Scientist: The target is the DUF4259 domain-containing protein from Cellulomonas xiejunii: MGTWGVRPFANDSADELLDSLREAAPDVRVVALEGLLSSAISEGQDADPSEVIAAGTIVAASLPGSPSGRESGSFVDGWLTAETAVMLSRLAVQAIDTCLPDGGWYWDSWTSESDRVQARESVAALRASLAAG

The starting design is an 87-residue minibinder: NKKKEEKKKEKKLKKIIPILAEMLDEMEEAIDKKDFDKAEEIYEKFMKLYKKAGSKDKGAKKIKRIGIFYHALGKLLQRKMKKAKND

Folding the sequences together gives this model.
């Protein structure tokens, strides 16, 4: 039994999302990301945290001025224009706030306090990157 | 009691998954026929049913994600067809 991953793409749900987006045409990718984030906002805490975090990470990686230390390489290079990423960043912040609120079930679901702390720090950094965009 | 309620919820979800899958087929068919109003109607009912189930099941989440991608494709095709019509 493996440990719960705290990285945005360390689970099957996020991997499947990445594969689907990679295979989609660029304009479908944009509309799908918008749909995923909008659906998550509507679902609130019933939304899949892995999909929210993964979608947000893709948007953040595409923002102009992405920190060089945040793997701005080929991972999602060319997936979104900077303009599109800025447009989606507002939606991504809203999805994170709605789906992963402080005191919500997601934070209590971690089996390891260390992993929970890492997850909080990772999501907080993600949110900060999105909000700056 | 909590265990009994969990079993009840699990049984209900198993009945809903085939219905959601059938709705995906209906969405795809509507999109193929360019009936985008119907595709949107099906998507709204699909998402309401999914939310009502309150599912954490991996299978149900995967079906929901496919529905979101079908919906995105339908919206994109609808926009492209409206643009082509105006040209």
């Amino acid at each position: 039994m493996g440990t719960w991953g705290v990285r945005p793409f360390a689970n099957d749900s996020a991997d499947e999302l990445l594969d689907s987006l990679r295979e989609a045409a660029p304009d479908v990718r944009v509309v799908a990301l918008e749909g995923l984030l909008s659906s998550a906002i509507s679902e609130g805490q019933d939304a899949d945290p892995s999909e929210v975090i993964a979608a947000g990470t893709i948007v953040a990686a595409s923002l102009p001025g992405s920190p060089s230390g945040r793997e701005s390489g080929s991972f999602v290079d060319g997936w979104l224009t900077a303009e599109t990423a800025v447009m989606l960043s507002r939606l991504a912040v809203q999805a994170i706030d709605t789906c992963l609120p402080d005191g919500g079930w997601y934070w209590d679901s971690w089996t390891s306090e260390s992993d929970r702390v890492q997850a909080r720090e990772s999501v907080a950094a993600l949110r900060a990157s999105l909000a700056a965009g | 009691n909590k265990k009994k309620e969990e079993k009840k919820k699990e049984k209900k979800l198993k009945k809903i998954i085939p219905i959601l899958a059938e709705m995906l087929d209906e969405m795809e068919e509507a999109i193929d026929k360019k009936d985008f109003d119907k595709a949107e109607e099906i998507y709204e009912k699909f998402m309401k049913l999914y939310k009502k189930a309150g599912s954490k099941d991996k299978g149900a989440k995967k079906i929901k994600r496919i529905g979101i991608f079908y919906h995105a494709l339908g919206k994109l095709l609808q926009r492209k067809m409206k643009k082509a019509k105006n040209d």

Where do they meet?

Colleague: Mainly along the binder's third helix. It covers a hydrophobic target patch including L17, L21, V28, V31, A32 and L36, bordered by acidic E16, D27, E43, D46, D48 and E51. All structures and binding outcomes here are computed predictions, not measurements. Each trial changes the incumbent, the best binder so far.

Scientist: Binder K61 touches target D48, while R65 forms salt bridges with E16 and E51 and rests on L17. Does K61→R + R65→A hold the target more firmly?

Colleague: No, less firmly, by prediction, with no reliable pose. Losing the salt bridges may be responsible, but the two changes aren't separated.

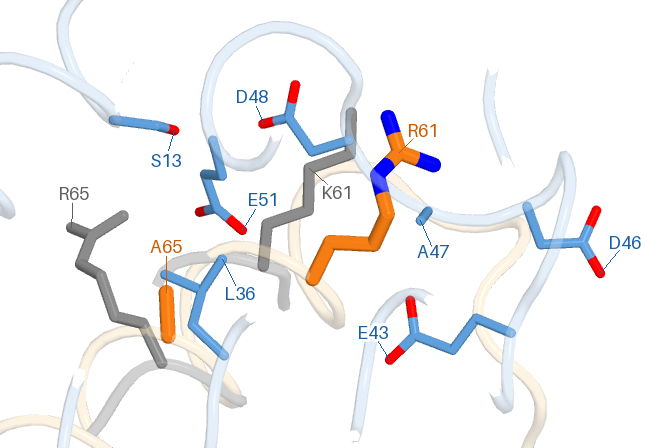
K61→R + R65→A near target D48 and E51, with old side chains gray, new ones orange and target residues blue. Each close-up shows one of several predicted models, with close polar atoms joined by dashes; the text goes by what most predictions agree on, which may be fewer bonds.

Scientist: Binder loop residue D57 has no steady target contact. What does D57→F do to binding?

Colleague: Predicted binding weakens, and the placement becomes uncertain. The contacts don't explain why.

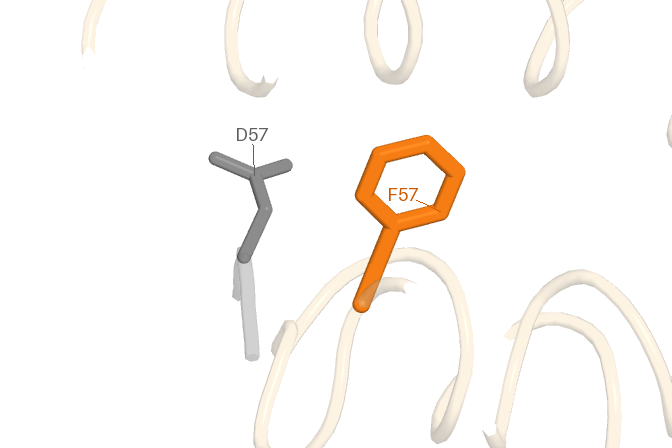
D57→F overlaid on the incumbent's pose, with no target residue nearby.

Scientist: Binder R65 bridges target E16 and E51. How does R65→Q alone affect the favourability of binding?

Colleague: It goes down in the prediction, with no dependable pose. Glutamine can hydrogen-bond but is shorter and neutral, so these glutamates probably need arginine's charge or reach.

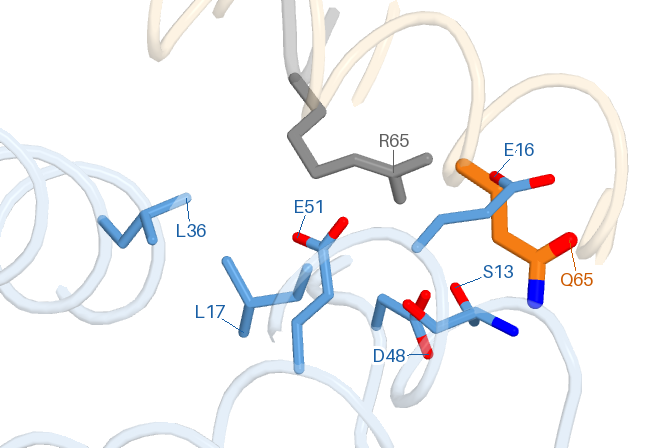
R65→Q overlaid near target E16, L17 and E51.

Scientist: Binder E10, in the first helix, has no steady contact, and R79, in the third, grazes target V31. Is the grip firmer with E10→R + R79→M?

Colleague: Yes, it's predicted to be firmer, and this becomes the incumbent. Neither new residue makes steady contact, but binder Y50 now hydrogen-bonds to and packs against target E43, and K56 meets D46. The benefit may be indirect, and neither change can take sole credit.

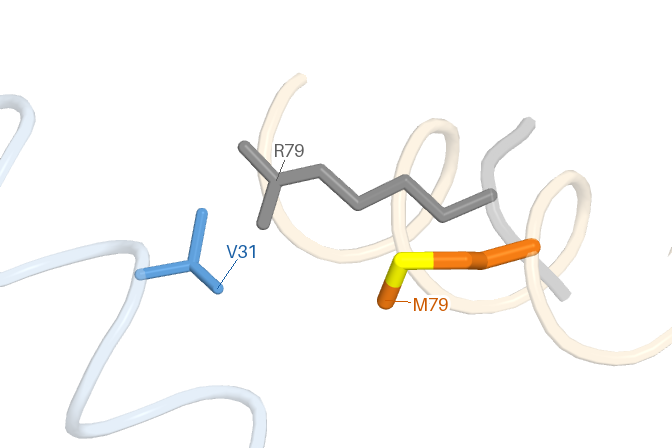
R79→M beside target V31.

Scientist: Binder M47, in the second helix, brushes target S39, and K80, in the third, pairs with D27. What follows from M47→D + K80→E?

Colleague: Much weaker predicted binding, without a trustworthy pose. Both add acid near an acidic surface, and E80 would probably repel target D27.

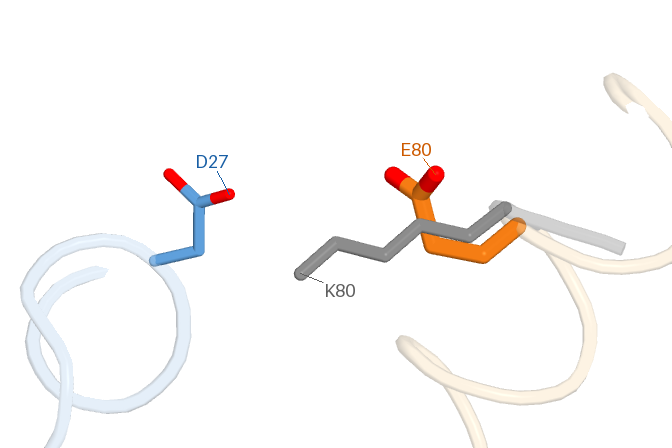
K80→E beside target D27.

Scientist: Binder Y50 contacts target E43, and loop residue S55 skims E43 and D46. How does favourability respond to Y50→E + S55→K?

Colleague: The computed favourability falls sharply, and no clear pose emerges. Replacing tyrosine with an acid beside target E43 could outweigh anything the lysine offers.

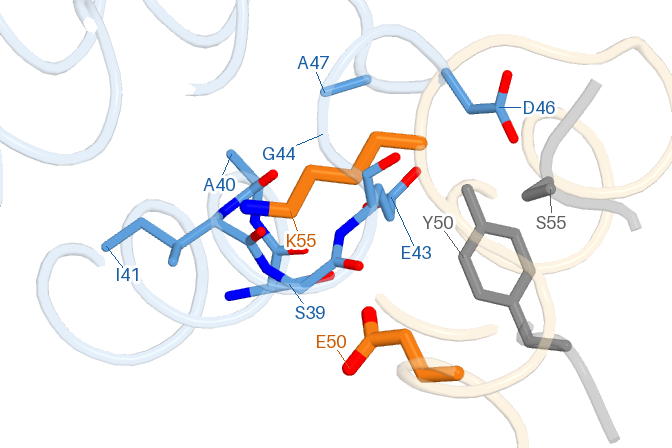
Y50→E + S55→K overlaid near target E43 and D46.

Scientist: In the binder's third helix, F69 lies against target S20, L21 and A32, and A72 against V31 and A32. Does F69→L + A72→L tighten the hold?

Colleague: No, the modelled hold is far looser, with no settled pose. Both positions stay hydrophobic, so shape probably matters: leucine may underfill the ring's space, crowd alanine's, or both.

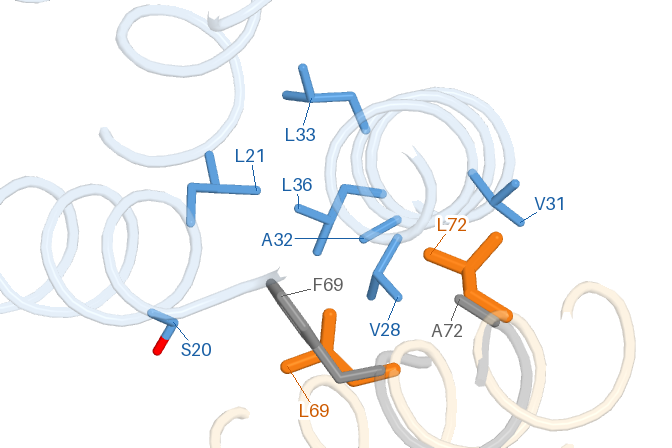
F69→L + A72→L overlaid near target L21, V31 and A32.

Scientist: Binder E28, in the first helix, makes no steady contact. What is the consequence of E28→Y?

Colleague: Binding is expected to weaken. The tyrosine finds no steady partner either. Binder F69 gains target A24, but K56 loses D46, and K61 loses both E43 and the D46 backbone, suggesting an indirect shift in the fit.

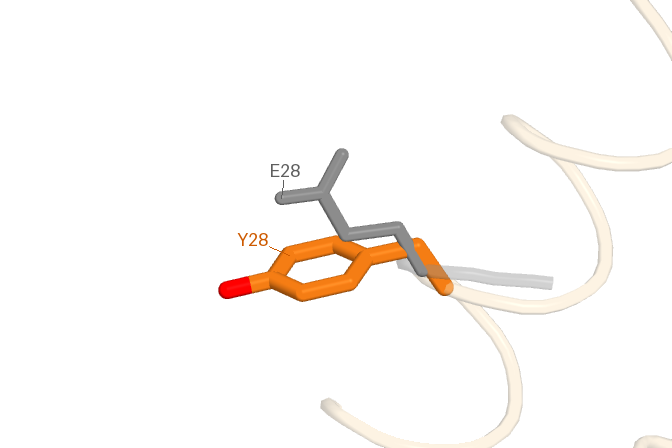
E28→Y, with no target residue nearby.

Scientist: Binder K83, late in the third helix, also lacks a steady partner. How does K83→E affect favourability?

Colleague: It's essentially unaffected in the prediction, so the incumbent stays. The glutamate makes no steady contact, and is presumably too far from the target for its charge to matter.

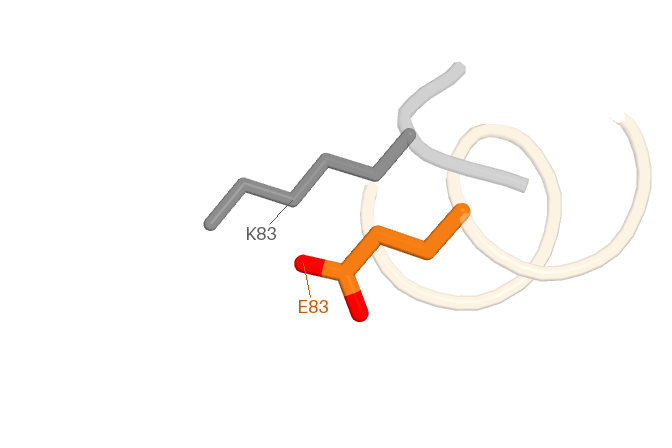
K83→E, with no target residue nearby.

Scientist: Binder S55 skims target E43 and D46, while K64 forms salt bridges with E43 and E51. Is binding firmer with S55→A + K64→V?

Colleague: No, it's predicted to be much less firm, and the pose is unresolved. Valine cannot form those bridges, a likely cause, though the loop change may contribute.

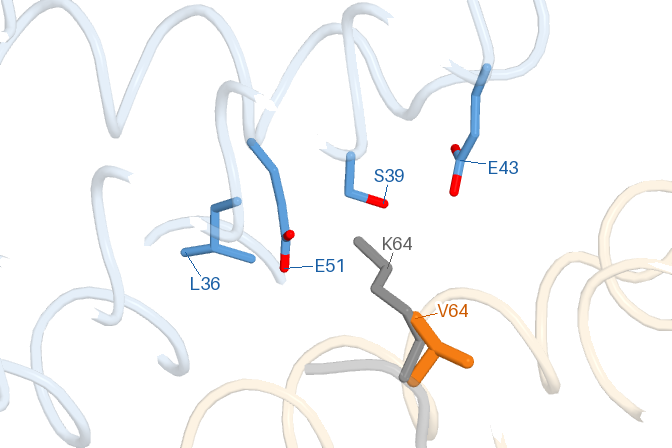
K64→V near target E43 and E51.

Scientist: Binder Y50 leans on and hydrogen-bonds to target E43, and K56 touches D46. What happens with Y50→S + K56→P?

Colleague: Modelled binding becomes far weaker, with no convincing placement. Serine lacks tyrosine's reach, and proline removes a positive charge while constraining the loop. Either could matter.

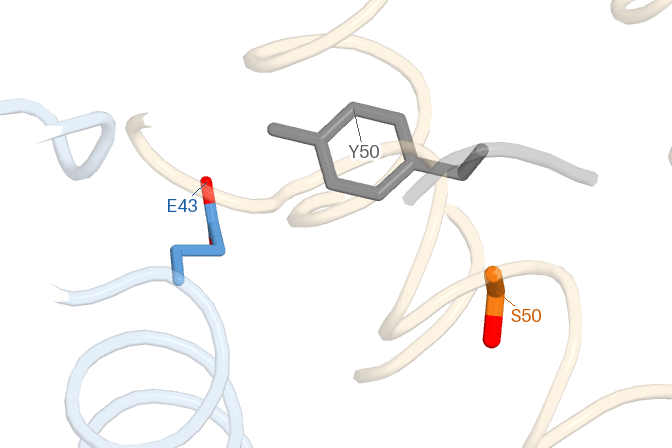
Y50→S overlaid beside target E43.

Scientist: Binder K61 now pairs with target E43 and hydrogen-bonds to the D46 backbone. Where does K61→E take favourability?

Colleague: Steeply down, by prediction, leaving no reliable pose. Glutamate cannot donate that hydrogen bond and would probably be repelled by the target's acidic loop.

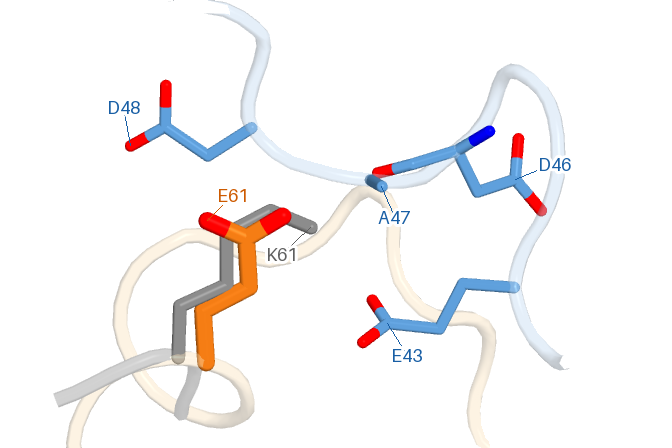
K61→E overlaid near target E43, D46 and D48.

Scientist: Binder R65 bridges target E16 and E51, and L76 sits against D27, V28 and V31. Does R65→T + L76→S bind more firmly?

Colleague: No, far less firmly in the prediction, with the placement in doubt. Small polar side chains plausibly sacrifice both the salt bridges and the hydrophobic packing.

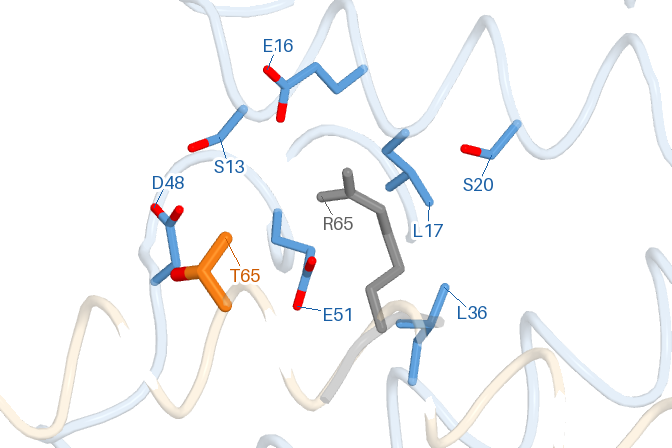
R65→T overlaid near target E16, L17 and E51.

Scientist: Binder Y43, in the second helix, has no steady contact, while K62, in the third, pairs with target E16. What does Y43→D + K62→R do?

Colleague: Predicted binding strengthens, making this the incumbent. Binder D43 has no steady partner, and R62 keeps the salt bridge. Arginine's broad charged group may suit E16 better, but neither change appears alone.

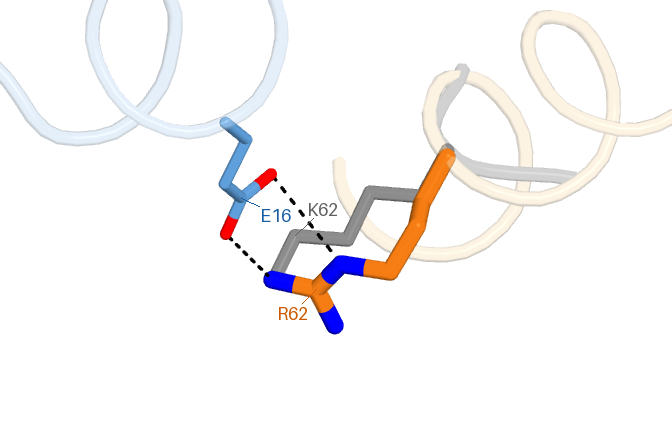
K62→R beside target E16.

Scientist: Binder E28 has no steady partner, and R65 still meets target E16, L17 and E51. How does favourability fare with E28→Y + R65→I?

Colleague: It's predicted to drop heavily, with no dependable pose. The tyrosine was already unfavourable alone, and isoleucine, though it might suit target L17, cannot pair with the glutamates.

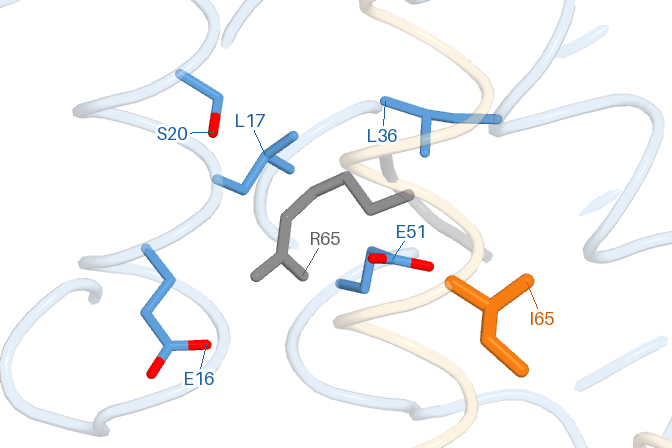
R65→I overlaid near target E16, L17 and E51.

Scientist: Binder L76 rests on target D27, V28 and V31. Does L76→I give a firmer hold?

Colleague: Yes, much firmer by prediction, and it becomes the incumbent. Isoleucine touches the same residues, while binder L73 loses target V28. Branching closer to the backbone may fit this surface better, though the contacts alone don't explain so large a gain.

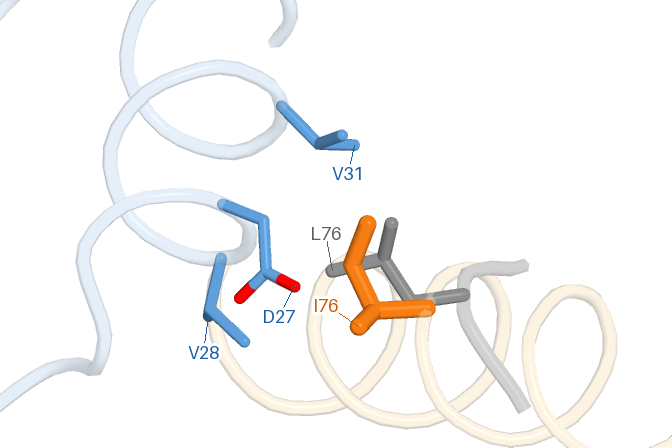
L76→I against target D27, V28 and V31.

Scientist: Binder A21 and F46, in the first and second helices, make no steady target contact. What comes of A21→K + F46→Y?

Colleague: Far weaker computed binding, and no clear pose. The changes might disturb the binder's own helix packing, but the contacts offer no explanation.

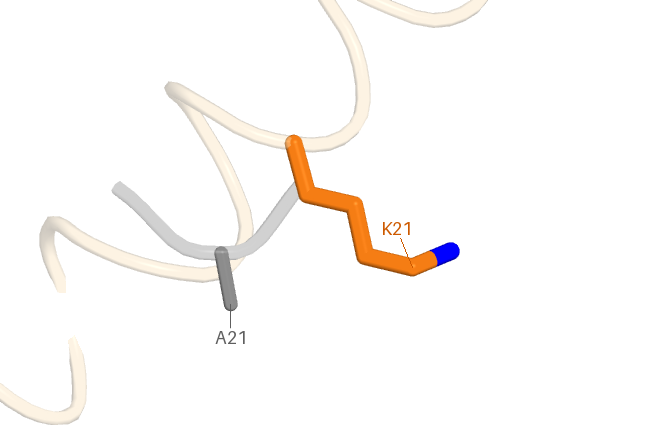
A21→K overlaid, with no target residue nearby.

Scientist: Binder K56 touches target D46, and F69 spans L17, S20, L21, A24 and A32. How does K56→H + F69→M affect favourability?

Colleague: The predicted favourability falls sharply. H56 has no steady contact, and M69 retains only target S20. Binder Y50 loses target E43, and K51 its hydrogen bond to S42. New contacts, from binder E28 to the target's A25 backbone, R65 to E16 and L73 to V28, apparently don't compensate. Flexible methionine may replace the broad ring poorly, though histidine could share the blame.

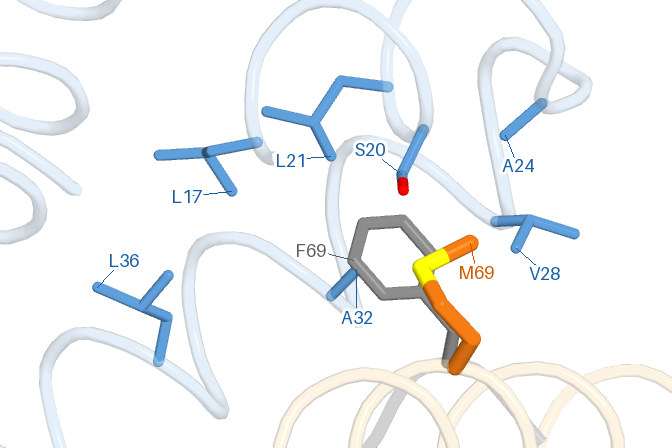
F69→M near target L17, S20, L21, A24 and A32.

Scientist: Which design comes out best?

Colleague: The one carrying E10→R + Y43→D + K62→R + L76→I + R79→M. It has a confidently modelled interface and is predicted to bind far better than the start: NKKKEEKKKRKKLKKIIPILAEMLDEMEEAIDKKDFDKAEEIDEKFMKLYKKAGSKDKGAKRIKRIGIFYHALGKILQMKMKKAKND

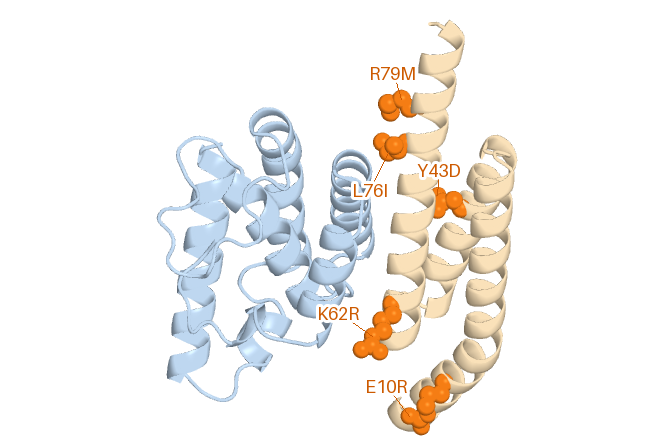
The final complex, target pale blue and binder pale orange, with changed side chains as orange spheres.

Scientist: So what does this target want from a binder?

Colleague: The predictions favour a closely fitted hydrophobic stripe edged with positive charge. In the stripe, binder I68 meets target A32, G35 and L36, aromatic F69 covers the patch around L21, small A72 faces V31 and A32, and I76 meets V28 and V31. Isoleucine at 76 is the clearest individual gain.

Around it, binder R62 pairs with target E16, K64 with E43 and E51, R65 with E16 and E51, and K80 with D27, while K61 hydrogen-bonds to the D46 backbone. Binder Y50, K51 and K56 add contacts with target E43, S42 and D46, respectively.

The predictions argue against neutralising binder R65 or placing an acid at 61. Less directly, since those changes came in pairs, they discourage acids at 50 and 80, losing K64, and reshaping F69 or A72. Positions away from the target also need care, as D57→F and E28→Y each weaken predicted binding.